# Designing a nanobody against muconolactone Delta-isomerase

The target is muconolactone Delta-isomerase from Acinetobacter baylyi: MLFQVRMDVHLPVSMPTDQANQIKSVEKAYSQELQRQGKWRHIWRITGQYSNISIFDVESNEELHTILQGLPLYPYMKIEVMALNRHPSSVRDDDS

The starting nanobody, numbered sequentially rather than by an antibody scheme, is: EVQLVESGGGVVQPGGSLRLSCAASGFTFSTSGMYWYRQAAGIERELIASIMRFGIRIYVDSVKGRFTISRDNSENTMYLQMNSLRAEDTGLYYCARLIPPANPAELVYLYWGQGTLVTVSS

This is the structural model for those sequences.
Amino acid sequence: MLFQVRMDVHLPVSMPTDQANQIKSVEKAYSQELQRQGKWRHIWRITGQYSNISIFDVESNEELHTILQGLPLYPYMKIEVMALNRHPSSVRDDDS
Amino acid sequence: EVQLVESGGGVVQPGGSLRLSCAASGFTFSTSGMYWYRQAAGIERELIASIMRFGIRIYVDSVKGRFTISRDNSENTMYLQMNSLRAEDTGLYYCARLIPPANPAELVYLYWGQGTLVTVSS
């Protein structure tokens, strides 16, 4: 099942840089492994913002929710989820 | 209070195996994501594996296929089974837990154990 997810990250202004980098390292490794498993299909930087647009390919909305809750910075994120279907006009194999 | 105590480190030959343990207390273990890091001399700590609440297991490429992370919720213990050990696996191995904020104004941070030393040498 395909989902588009927008994640906007709002770190506390009081978070020290070294602590933020340490947590971001954990989150990067988590995201990269899920990308390699094919569950986190795409991730793009929203230009000019500490935000991303991502495409997930997971078995259910429950699996997606579990993945999102596993993000170390989840408490600081505003998350928008949009369920996707293959469009009948699509010609690309990876639009499924 | 949160406590993480690693054990099972030691000296092993290349190609050998070790099993590390992380005994946890002071928090709800069964619902927590848990992590293994390692630190080689002169290098920053690197995440090597994690196990999430619902059994999602994450490995970095350098250990994938050789290391297996697991948890026993009845014993509040996380494990790292390390097989086919290499010289580059030598380092201090830490278990860690993310401490979630009590409210949105508070910081998330990693809580670390004291580490257990793994030496891979011929």

All structures and binding effects described here are computed, not measured.

1. What happens when the binder takes p.Ile58Leu, p.Leu107Tyr and p.Val108Phe together? Ile58 in CDR2 rests against target Tyr30 and Glu33. In CDR3, Leu107 contacts target Pro12 and Met15, while Val108 touches target Ile23 and Tyr76 and makes backbone hydrogen bonds to Gln19 and Tyr76. The mutant is expected to be a weaker binder, so the starting sequence remains the working design. No reliable pose emerges, leaving crowding by the two new rings as only a guess.

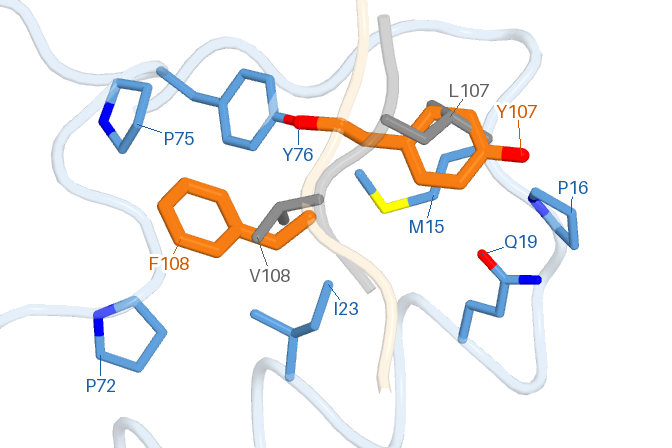
Binder mutations p.Val108Phe and p.Leu107Tyr near target Met15, Ile23 and Tyr76, with old side chains gray, new ones orange and target residues blue. These views use one predicted model apiece and draw its polar contacts as dashes; the text follows the consensus of the predictions, so the two can differ.

2. How do p.Leu98Phe and p.Leu107Met fare? Both replace CDR3 leucines, the first lying against target Pro72 and the second against target Pro12 and Met15. The pair is predicted to be tolerated, with no gain, and is not kept. Preserving hydrophobic character may suffice, but the modelled pose is too uncertain to tell.

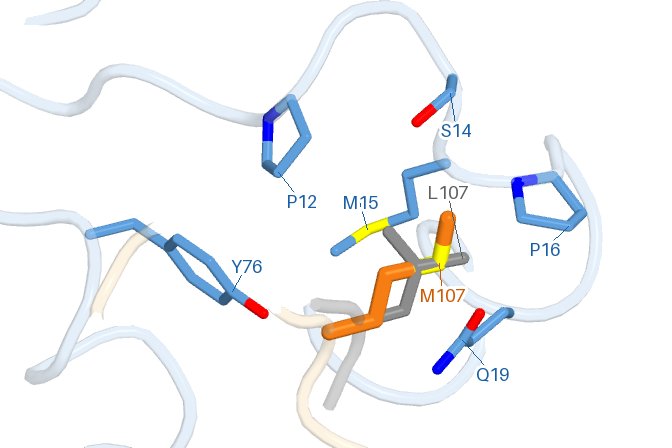
Binder mutation p.Leu107Met with target Pro12, Met15 and Tyr76.

3. Does p.Pro104Gly matter, given that this CDR3 proline only grazes target Pro12 and Tyr76? Predicted binding is essentially unchanged, and the proline stays. The mutant cannot be placed reliably, although the outcome suggests that the ring's rigidity is dispensable here.

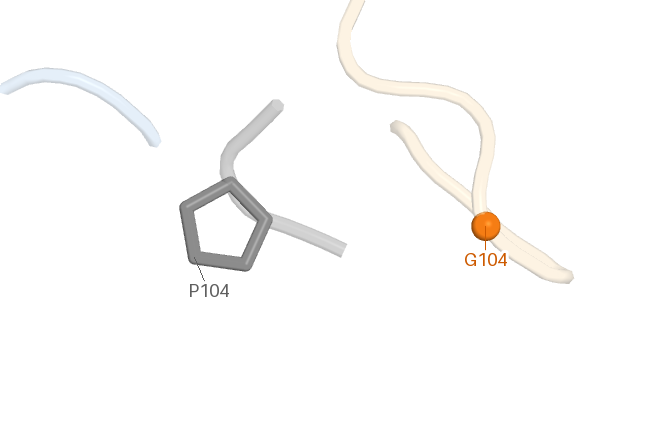
Binder mutation p.Pro104Gly, with the old binder laid onto the new pose.

4. What follows from p.Ile56Leu, p.Pro100Gln and p.Ala102Ser? Ile56 in CDR2 just brushes target Ile67, and the two CDR3 residues have no lasting contact. This set is predicted to strengthen binding greatly and becomes the working design. Leu56 now nestles against Tyr30, Glu33 and Leu34 on a target helix. Gln100 hydrogen-bonds to the backbone of target Leu71 and Pro72 and leans on Pro75, while Ser102 stays unengaged. Leucine's shape plausibly fits the helix better, and glutamine's amide suits exposed loop backbone, but no single mutation can take the credit. The gain comes despite the loss of salt bridges from binder Asp61 and Lys64 to target Arg36 and Glu33, respectively.

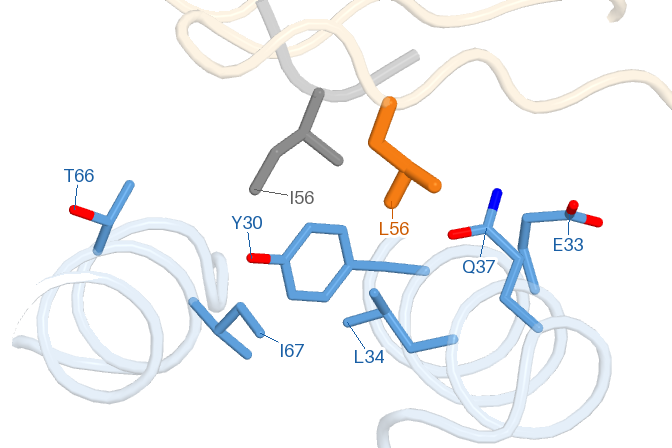
Binder mutation p.Ile56Leu with target Tyr30, Glu33, Leu34 and Ile67.

5. Would p.Ile99Val, which shortens a CDR3 residue with no steady target partner, change anything? It is predicted to be neutral and is set aside. Valine makes no stable contact either, which probably explains why the missing carbon matters so little.

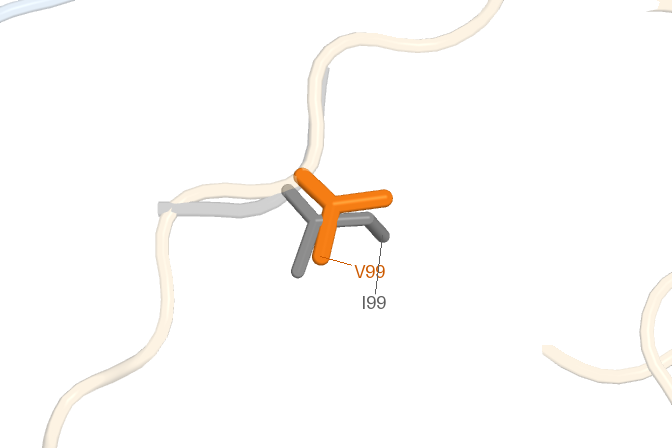
The binder site of p.Ile99Val.

6. What about p.Gly33Ser in CDR1 together with p.Ala105Leu in CDR3, where neither original residue holds a target contact? The mutant is expected to bind about as well as the working design, which is retained. Neither new side chain engages the target. Elsewhere, contacts come and go, perhaps cancelling out: binder Met52 reaches target Gly70, while binder Gln100 and Val108 release target Pro75.

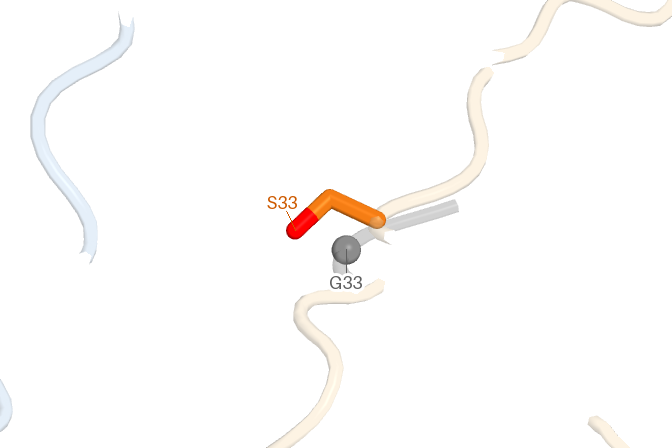
The binder site of p.Gly33Ser.

7. How does the interface respond to p.Leu107Glu and p.Val108Ala? Binder Leu107 covers target Pro12 and Met15, and binder Val108 sits against target Ile23, Pro75 and Tyr76. The pair is predicted to impair binding and is dropped. Glu107 still touches target Met15 and hydrogen-bonds to its backbone and to Ser14, but leaves Pro12. Ala108 keeps the backbone hydrogen bonds yet loses target Ile23 and Pro75. The new polar bonds apparently do not repay the lost nonpolar packing.

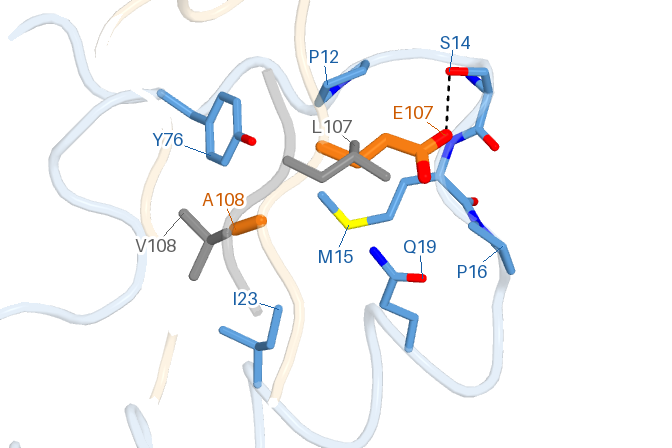
Binder mutations p.Val108Ala and p.Leu107Glu with target Pro12, Ser14, Met15, Ile23 and Tyr76.

8. Binder Met52 touches target Tyr30, and binder Leu98 touches target Pro72, so what do p.Met52Trp and p.Leu98Met do? Together they are predicted to be damaging, and neither is kept. Both nevertheless reach further: Trp52 adds target Gly70 and Pro72, and Met98 adds target Ile23 and Val26. Binder Phe54 loses target Tyr30, hinting that the bulky indole disturbs CDR2, but the contacts do not clearly explain the result.

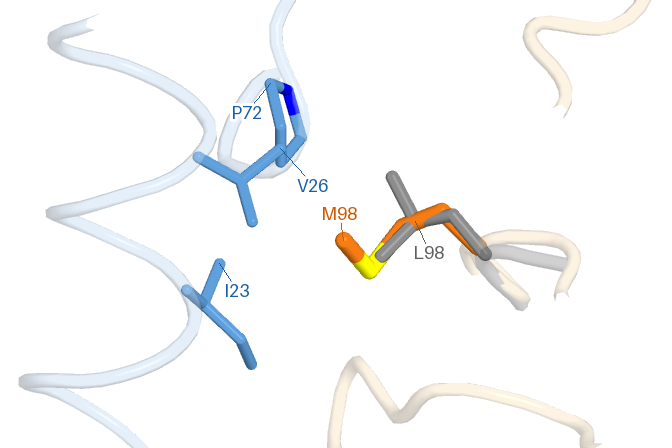
Binder mutation p.Leu98Met with target Ile23, Val26 and Pro72.

9. What does p.Gly33Ser do alone, at a binder position with no steady target contact? It is predicted to improve binding and joins the working design. The serine still has no target partner, so its effect may be indirect, perhaps through restricting a flexible backbone. Binder Arg53 also gains a hydrogen bond to the backbone of target Gln69. Comparison with mutant 6 suggests that p.Ala105Leu offsets the benefit there.

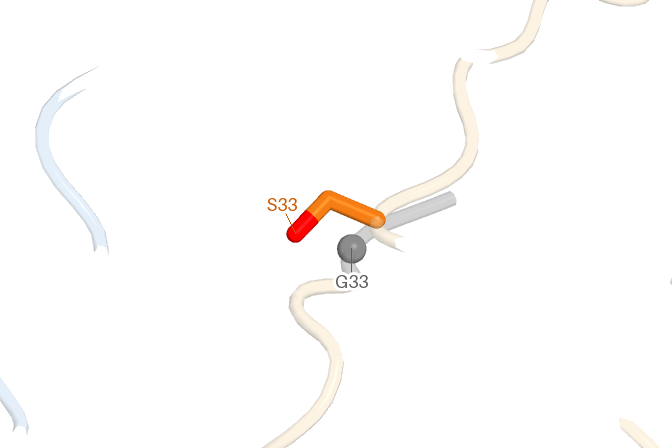
Old and new residues at the binder site of p.Gly33Ser.

10. What comes of p.Leu110Ser, which replaces a CDR3 leucine lying against target Gln22? This mutation is predicted to weaken binding greatly, and the leucine stays. Serine makes no lasting contact, and despite some gains elsewhere, binder Leu98 and Gln100 lose their hold on target Pro72, as binder Val108 does on target Pro75. The leucine probably both covers the target helix and helps position the rest of CDR3.

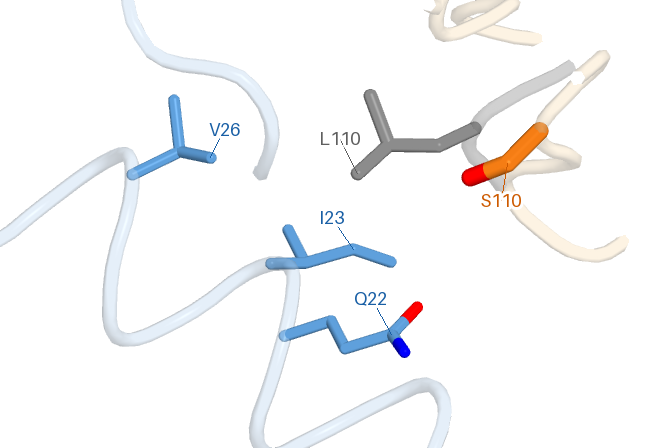
Binder mutation p.Leu110Ser with target Gln22, Ile23 and Val26.

11. Where do p.Met52Leu, p.Gln100Trp and p.Pro104Ile lead? In the binder, Met52 contacts target Tyr30 and Gly70, Gln100 bonds to the backbone of target Leu71 and Pro72 and touches Pro75, and Pro104 skims target Pro12, Pro75 and Tyr76. A weaker binder is expected, so the working design stands. Leu52 keeps only target Tyr30, and Ile104 has no steady partner. Trp100 spreads over target Gln69, Tyr74 and Pro75, retaining the bond to Pro72 but not Leu71. Binder Glu106 also loses its backbone bond to target Tyr76. The lost hydrogen bonds may outweigh the added surface, though the three mutations cannot be separated.

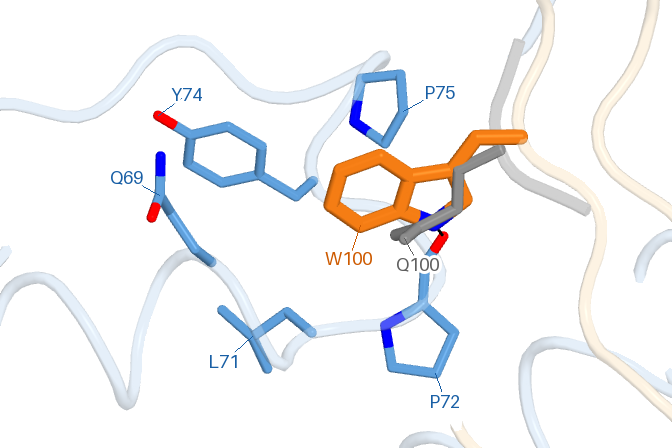
Binder mutation p.Gln100Trp with target Gln69, Leu71, Pro72, Tyr74 and Pro75.

12. Does p.Asn103Ser make a difference at a CDR3 position lacking any regular target contact? It is predicted to be tolerated without benefit and is not carried forward. Serine is equally unengaged. The bond from binder Arg53 to target Gln69 disappears at no evident cost, which cautions against using it to explain mutant 9.

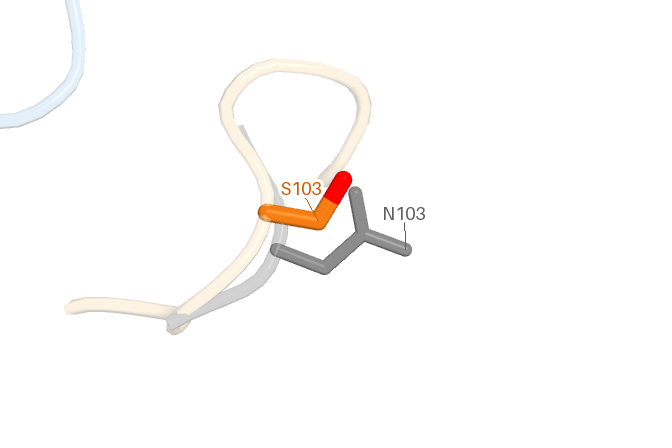
The binder site of p.Asn103Ser.

13. What should we expect from p.Phe29Val and p.Arg57Leu? Phe29 in CDR1 has no stable contact, and Arg57 in CDR2 only grazes target Glu33. The pair is predicted to be slightly advantageous and enters the working design. Neither replacement engages the target more than its predecessor. However, binder Leu56 regains target Glu33, binder Tyr109 meets target Gln19, and binder Leu110 shifts from target Gln22 to Ile23, so the small gain may reflect a subtle resettling of the loops.

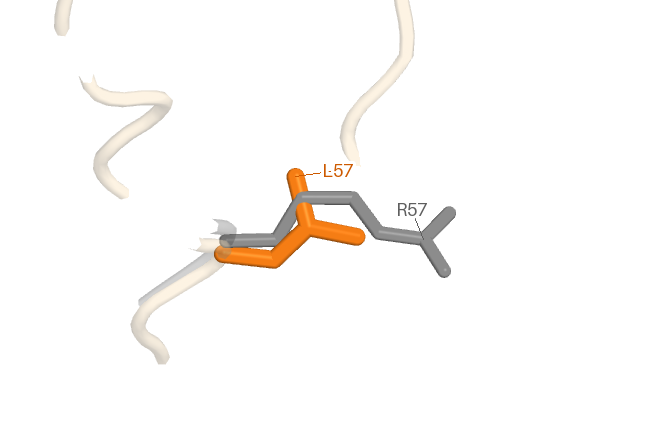
The binder site of p.Arg57Leu.

14. How does CDR3 take p.Gln100Trp, p.Leu107Pro and p.Val108Tyr? Its Gln100 bonds to the backbone of target Leu71 and Pro72, and its Leu107 covers target Pro12 and Met15. Its Val108 contacts target Ile23, Pro75 and Tyr76, with backbone bonds to Gln19 and Tyr76. The combination is predicted to impair binding severely and is discarded. Trp100 merely brushes target Pro75, Pro107 keeps only target Met15, and Tyr108 loses target Ile23 and Gln19. The backbone bond from binder Glu106 to target Tyr76 also goes. A proline beside a bulky tyrosine may distort this stretch just as position 100 loses its anchoring bonds.

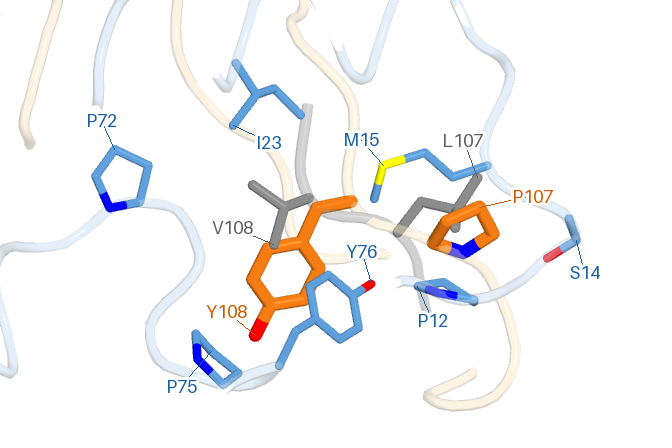
Binder mutations p.Val108Tyr and p.Leu107Pro with target Pro12, Met15, Ile23, Pro75 and Tyr76.

The best design overall is mutant 13, which carries p.Phe29Val, p.Gly33Ser, p.Ile56Leu, p.Arg57Leu, p.Pro100Gln and p.Ala102Ser. Its interface is modelled with confidence, and it is expected to be a far stronger binder than the starting nanobody.

Its sequence is: EVQLVESGGGVVQPGGSLRLSCAASGFTVSTSSMYWYRQAAGIERELIASIMRFGLLIYVDSVKGRFTISRDNSENTMYLQMNSLRAEDTGLYYCARLIQPSNPAELVYLYWGQGTLVTVSS

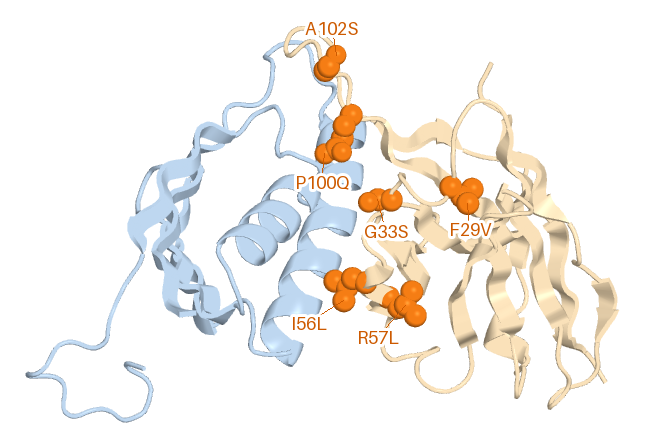
The whole final complex, with the target pale blue, the binder pale orange and side chains that differ from the start as orange spheres.

What, then, does this target want from a binder? The predictions favor hydrophobic cover along the target helix bearing Val26, Tyr30 and Leu34. Binder Tyr35, Tyr37 and Leu47 meet target Val26, while binder Met52, Phe54, Leu56 and Ile58 gather around target Tyr30. In CDR3, they favor moderately sized nonpolar side chains at 98, 107, 108 and 110, glutamine at 100 to bond with the target's loop backbone, and a main chain at 106 and 108 placed to bond with target Tyr76. Serine at binder position 33 appears to help indirectly.

The predictions argue most directly against a small polar residue such as serine at binder position 110. They also disfavor combinations that put tryptophan at 52 or 100, or that replace Leu107 while shrinking or enlarging Val108. Close fit and intact backbone hydrogen bonds appear to matter more than added bulk or the framework's salt bridges.